The target is a BadM/Rrf2 family transcriptional regulator from Chlorobiaceae.

Target sequence: MKVLTKNTDYAIRALLSLGSANGGYLSARSIAGEQDIPYQFLRRLLQEMIRHGLVVSKEGAGGGFMLARNPHDIRVRELIEIFQGRVQVSECLFRKQICANRARCVLRHEIMRIEQVVEREFDNITIGKLLGDLEAANARSAHGCISSASTAGNGKDMKHETTGKTRQ

Starting binder: GSDDEEDEYYEALAKFNAHMDEALDDYEEAIKKNDGKDDEDLEKAEERFDKNFNKATEKFDEFLDEFEARN

Here is the predicted structure of the unmutated complex.
């Protein structure tokens, strides 16, 4: 089951890099390296996002890209529509098909309802929300451990660093 | 009707996305195997991706040109 294509997934990753720049411009090379996106593919994604008013570009030394809209107004559902069209839970792609089998027709009706629920949930997910989630995750890592395997046996911070403790 | 034209567009988009997903899977696998160790192998993976990307993109862009001319 593939809810998002890689086009949509990578577009989201590119927008997260741009959103993290906080109004600064990033080069396509910088975004591609940060997100592990093939450069030519990223260029195509950026062109589509410019065409749809999600990104603006600036020429000049190095060139660059930045968000054109508030990330809290960029919904994942919008990206799905741009890059893949519809959310599909089943490989049965006959959206206008006539069901010849009653049992399959009943199941397909339920699958279509599930797909609509999934699409509506993506309306509640914005690039801004994802940026906030990413910042929260990074803050947990900065405190030393994402897993609970460690105690915070740390030090306190008093800026008189303990430096040398470990002689190692 | 017009539903047939919309279905034609989304079928072409789905084919484009499927080819692109395959090319990206190949690229991702090559990057993971290399783990940043050999710049020559990374360059080869990128060149192979670009060839597949250009082929898929050319097919989809050709479809768009013909689709626009009819509609």
């Amino acid at each position: 089951m593939k809810v998002l294509t890689k086009n949509t997934d990578y577009a989201i990753r590119a927008l997260l890099s741009l959103g993290s720049a906080n109004g600064g411009y990033l080069s396509a090379r910088s975004i591609a390296g940060e997100q592990d996106i093939p450069y030519q593919f990223l260029r195509r994604l950026l062109q589509e996002m410019i065409r749809h008013g999600l990104v603006v570009s600036k020429e000049g030394a190095g060139g660059g890209f930045m968000l054109a809209r508030n990330p809290h107004d960029i919904r994942v559902r919008e990206l799905i529509e741009i890059f893949q069209g519809r959310v599909q839970v089943s490989e049965c792609l006959f959206r206008k098909q006539i069901c010849a089998n009653r049992a399959r027709c009943v199941l397909r009706h339920e699958i279509m309802r599930i797909e609509q629920v999934v699409e509506r949930e993506f309306d509640n997910i914005t690039i801004g929300k994802l940026l906030g989630d990413l910042e929260a995750a990074n803050a947990r890592s900065a405190h030393g451990c994402i897993s609970s395997a460690s105690t915070a046996g740390n030090g306190k911070d008093m800026k008189h660093e303990t430096t040398g403790k470990t002689r190692q | 009707g017009s539903d047939d034209e919309e279905d034609e567009y989304y079928e072409a988009l789905a084919k484009f996305n499927a080819h692109m997903d395959e090319a990206l899977d190949d690229y991702e696998e090559a990057i993971k195997k290399n783990d940043g160790k050999d710049d020559e192998d990374l360059e080869k993976a990128e060149e192979r991706f670009d060839k597949n990307f250009n082929k898929a993109t050319e097919k989809f862009d050709e479809f768009l040109d013909e689709f626009e001319a009819r509609n």

All structures and binding effects here are computed estimates that only experiments could confirm.

What does F60L do to the starting design, our first baseline? Phe60, in the binder's second helix, only grazes target Arg44.

Result: The candidate is less likely to bind, by the model, and has no reliable pose. So faint a contact hardly explains this, though a flat ring may suit the position better than a branched chain.

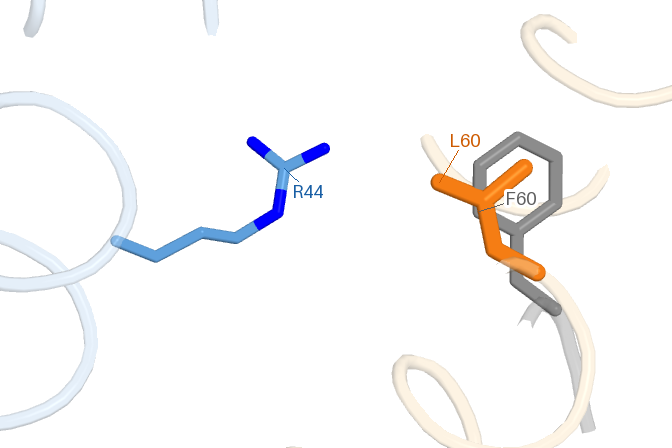
F60L beside target Arg44, with the old side chain gray, the new one orange and target residues blue. The close-ups each come from a single predicted structure, whose polar contacts are dashed; the text counts only contacts that most of the models share.

How does D25W fare? Asp25, in the binder's first helix, forms a salt bridge with target Lys6.

Result: Binding becomes much less likely in the model, which cannot place the binder with confidence. Tryptophan is bulky and uncharged, so the loss of the charge pairing is a plausible cause.

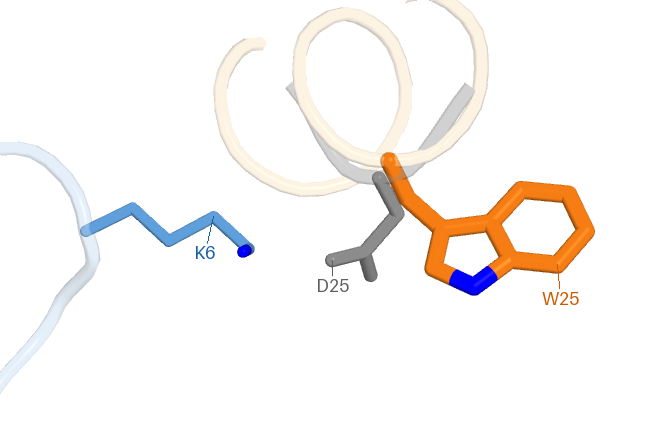
D25W with target Lys6.

What happens with D21Q? Binder Asp21, in the first helix, rests against target Lys6 and hydrogen-bonds to its backbone.

Result: The model finds this candidate far less likely to bind and leaves its placement uncertain. Glutamine can hydrogen-bond, but it is longer and neutral, suggesting that reach or charge matters here.

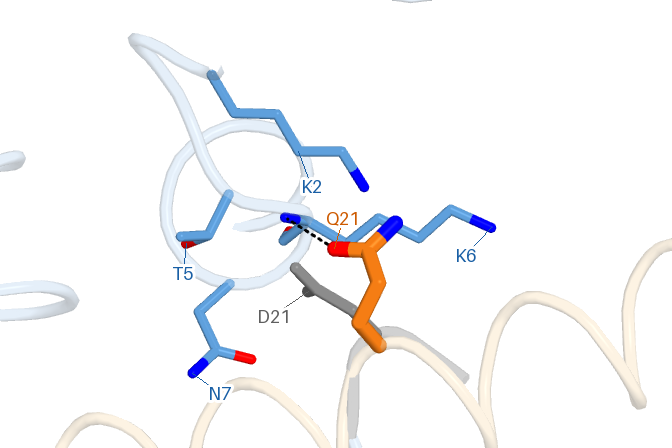
D21Q with target Lys2, Thr5, Lys6 and Asn7.

What comes of N17D+Y27F+D50K+N54K? In the binder's first helix, Asn17 touches target Thr5 and hydrogen-bonds to target Asn7 and the Phe83 backbone, while Tyr27 lies against target Pro38. In the second, Asp50 meets target Gln40 and Asn54 brushes it.

Result: By the model, binding is much less likely, and no dependable pose emerges. Aspartate lacks asparagine's hydrogen-bond donor, which could matter, but the four changes cannot be judged separately.

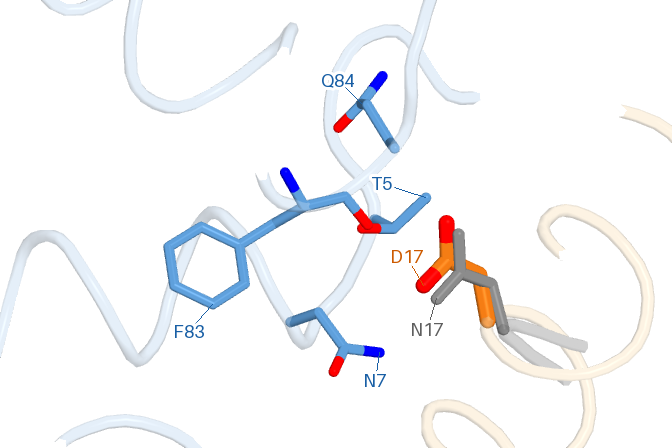
N17D, overlaid on the baseline's pose, with target Thr5, Asn7, Phe83 and Gln84.

How does the model respond to L24I? Binder Leu24, in the first helix, nestles among target Lys6, Tyr10, Pro38 and Phe41.

Result: The candidate is predicted to be less likely to bind, with no settled pose. Isoleucine is the same size but branches nearer the backbone, so this hydrophobic patch seems sensitive to shape.

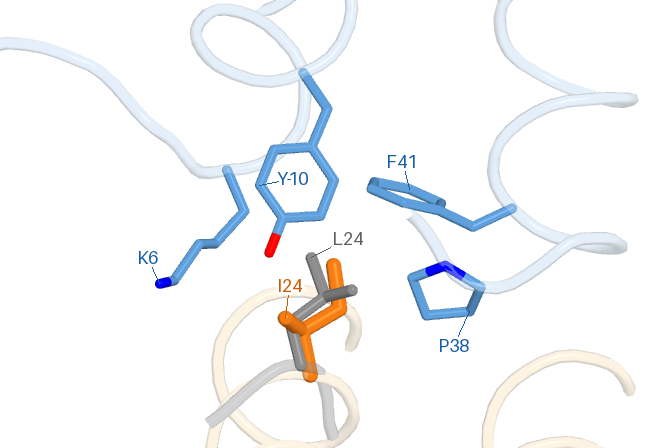
L24I with target Lys6, Tyr10, Pro38 and Phe41.

What is the effect of D21R? It replaces the binder aspartate that hydrogen-bonds to the backbone of target Lys6.

Result: The modelled likelihood of binding falls sharply, and the pose is unreliable. A long, positive side chain probably sits badly near target Lys2 and Lys6.

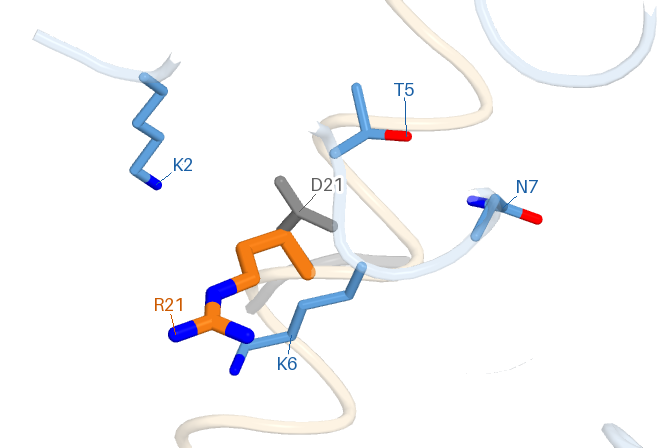
D21R, overlaid on the baseline's pose, with target Lys2, Thr5, Lys6 and Asn7.

Where does N17D+Y27R+E28D+E46N lead? Binder Asn17 bonds to target Asn7 and the Phe83 backbone, and binder Tyr27 touches target Pro38. Binder Glu28 pairs with target Lys6 and hydrogen-bonds to target Tyr10, while binder Glu46 skims target Tyr39.

Result: This candidate is far less likely to bind, by the model, and cannot be placed reliably. Shortening Glu28 may put its partners out of reach. N17D is again a suspect, though it is never tested alone.

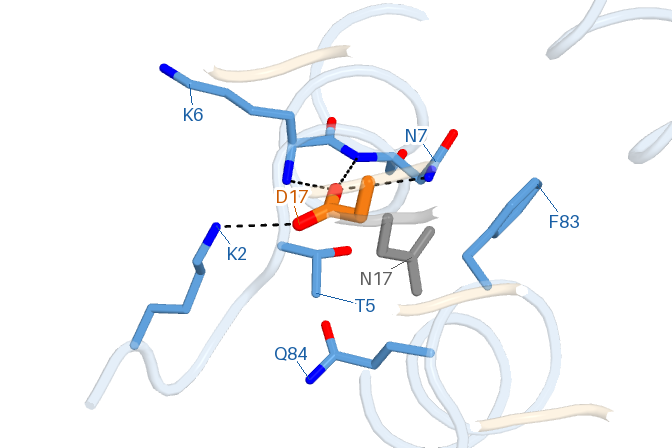
N17D with target Lys2, Thr5, Lys6, Asn7, Phe83 and Gln84.

What does Y10S do? The binder's own Tyr10, early in the first helix, lies against Gly85 in a target loop.

Result: The model rates binding as much less likely and offers no trustworthy pose. Glycine leaves the backbone exposed for a broad ring to cover, and serine is probably too small to do so.

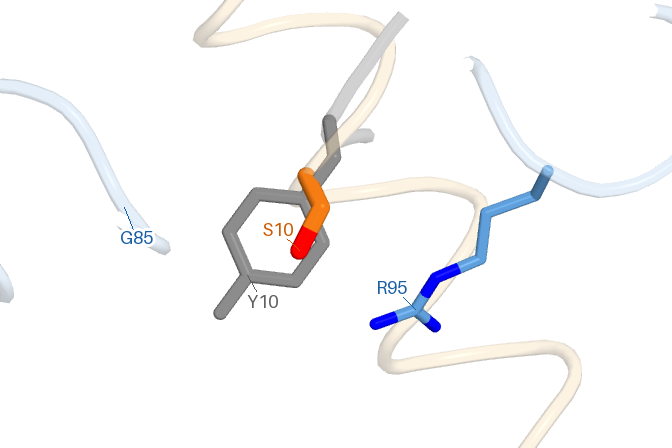
Y10S with target Gly85 and Arg95.

How does D21L compare with the baseline? Here leucine takes the place of binder Asp21, against target Lys6.

Result: Once more the candidate is far less likely to bind, by the model, with an uncertain pose. Leucine branches like aspartate but has neither charge nor side-chain hydrogen bonding, so a similar outline appears insufficient.

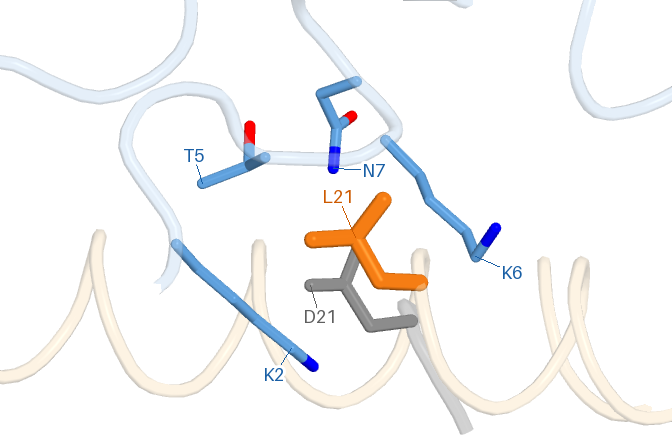
D21L, overlaid on the baseline's pose, with target Lys2, Thr5, Lys6 and Asn7.

What follows from F16Y? Binder Phe16, in the first helix, leans on target Arg44.

Result: The candidate is more likely to bind, by the model, and becomes the baseline. Tyr16 keeps the packing and adds a hydrogen bond to Arg44. The gain probably comes from giving the arginine a polar partner while retaining the ring.

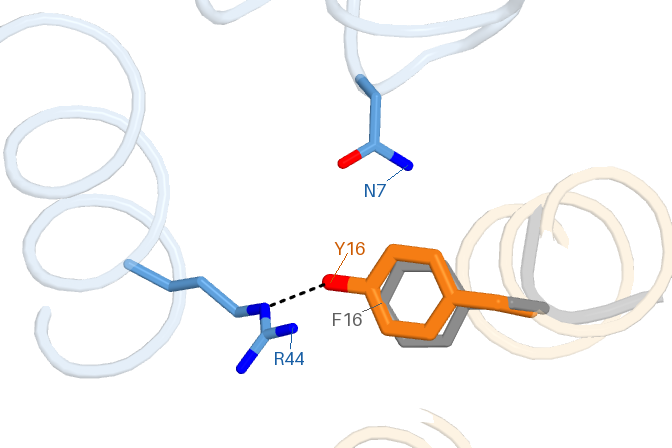
F16Y with target Asn7 and Arg44.

What happens with L24F? Binder Leu24 sits among target Lys6, Tyr10, Pro38 and Phe41.

Result: In the model, binding is less likely than for the baseline. Phe24 touches the same residues, and binder Leu13 and Asn17 gain contacts with target Phe83 and Thr5, respectively. However, binder Asp25 loses its salt bridge to target Lys6, Tyr27 leaves target Pro38, and Glu28 loses its hydrogen bond to target Tyr10. The larger ring may push this stretch of helix away.

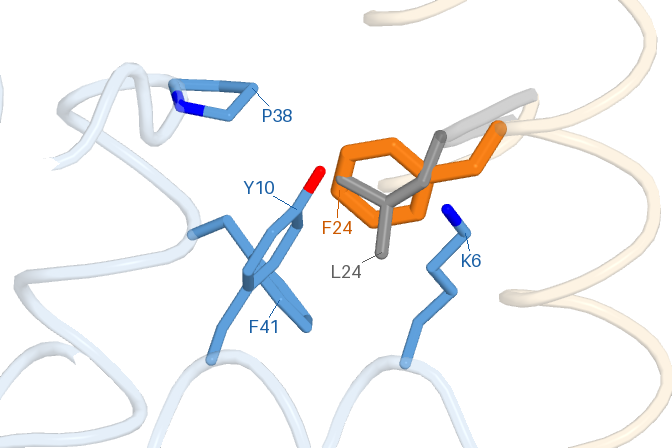
L24F with target Lys6, Tyr10, Pro38 and Phe41.

How does H19D+I31R+T57S+K59E fare? Binder His19, Ile31 and Lys59 have no lasting contact with the target, while binder Thr57 rests on target Arg44.

Result: The model makes this candidate more likely to bind, so all four changes enter the baseline. Binder Arg31 forms a salt bridge with target Asp36, Ser57 only grazes target Arg44, and Asp19 and Glu59 still lack steady contacts. Binder Asn17 gains a hydrogen bond to target Thr5 and packing against target Asn7 and Gln84. The new salt bridge is an appealing explanation, but no change is isolated.

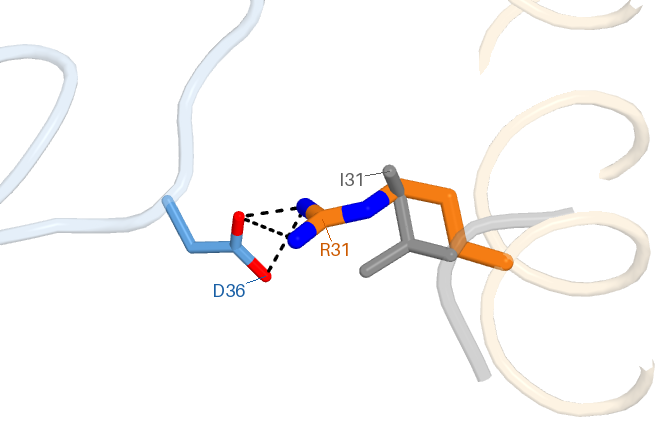
I31R with target Asp36.

What comes of L24A+F49N+F53Y+F60Y? Binder Leu24 and Phe49 both touch target Pro38 and Phe41, with Leu24 also reaching target Lys6 and Tyr10. Binder Phe53 covers target Gln40, Phe41 and Arg44, and Phe60 brushes that arginine.

Result: Binding is far less likely, by the model. Binder Ala24 loses target Pro38, Asn49 barely reaches its old partners, and Asn17 no longer packs against target Asn7 or Gln84. Binder Tyr53 adds a hydrogen bond to the target Gln40 backbone, while Tyr60 remains marginal. Lost hydrophobic packing may outweigh the new bond, though the changes are not separated.

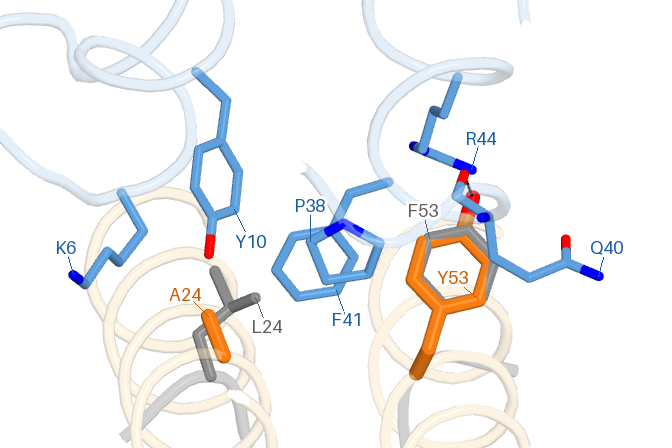
L24A and F53Y with target Lys6, Tyr10, Pro38, Gln40, Phe41 and Arg44.

What is the effect of F60H? Binder Phe60 makes only glancing contact with target Arg44.

Result: This candidate is more likely to bind in the model and is the new baseline. His60 also barely meets Arg44, but binder Ser57 now packs against that arginine, while binder Phe49 loses target Phe41. A smaller, more polar ring may suit this edge, although the contacts give no clear explanation.

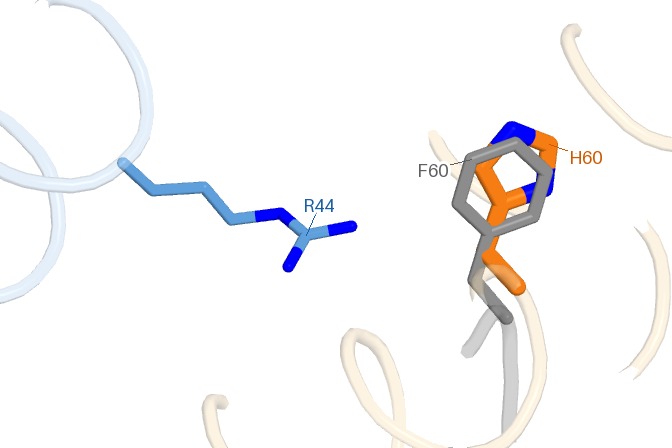
F60H with target Arg44.

What does D21Y do? In the current baseline, binder Asp21 forms a salt bridge with target Lys2, touches target Thr5 and Lys6, and hydrogen-bonds to the Lys6 backbone.

Result: The model judges binding much less likely and finds no convincing pose. Together with glutamine, arginine and leucine, tyrosine points to a need for a short, acidic side chain here.

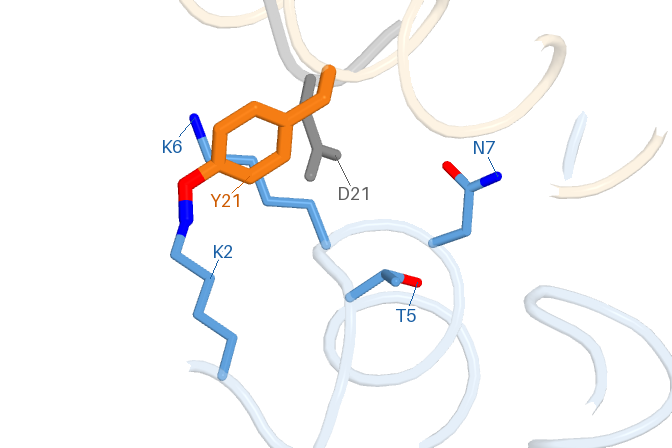
D21Y with target Lys2, Thr5, Lys6 and Asn7.

Where does N17T+M20I+F53H+S57D lead? Binder Asn17 hydrogen-bonds to target Thr5, Asn7 and the Phe83 backbone, and touches target Gln84. Binder Met20 and Phe53 lie against target Phe41, with Phe53 also meeting target Gln40 and Arg44. Binder Ser57 rests on the same arginine.

Result: By the model, the candidate is far less likely to bind, and its pose is unresolved. Threonine may be too short for the asparagine's bonds, and packing around target Phe41 may suffer, but no single change can be blamed.

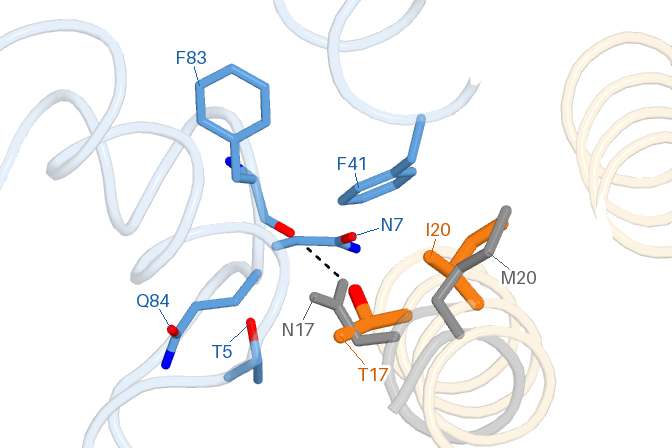
N17T and M20I with target Thr5, Asn7, Phe41, Phe83 and Gln84.

The best design overall carries F16Y+H19D+I31R+T57S+K59E+F60H. By the model, it is far more likely to bind than the starting design, and its interface is predicted with confidence.

Final binder: GSDDEEDEYYEALAKYNADMDEALDDYEEARKKNDGKDDEDLEKAEERFDKNFNKASEEHDEFLDEFEARN

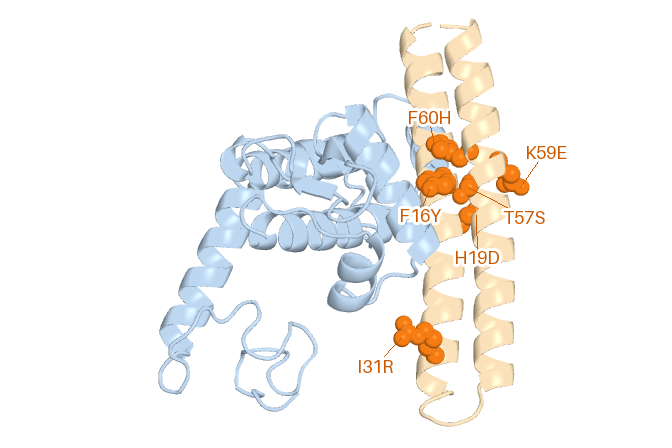
The final complex, with the target pale blue, the binder pale orange and side chains that differ from the start as orange spheres.

For this target, the predictions favor a hydrophobic center with well-matched polar contacts around it. Binder Met20, Leu24, Tyr27, Phe49 and Phe53 cover the patch around target Pro38 and Phe41, and leucine is preferred to isoleucine or phenylalanine at 24. Binder Tyr10 and Leu13 cover the target from Phe83 to Arg86, with a large ring favored over serine at 10.

Near target Lys2 and Lys6, the predictions favor acidic binder residues: above all Asp21, along with Asp25 and Glu28. Binder Asn17 supplies hydrogen bonds beside them, though it is only ever replaced alongside other changes. Around target Arg44, they favor tyrosine at binder position 16 and histidine at 60, while Ser57 and Asp61 provide packing and a salt bridge. Binder Arg31 pairs with target Asp36, with its individual benefit untested. The changes to avoid, by the model, are those that remove the acids at 21 or 25, shrink the ring at 10, or reshape the hydrophobic center.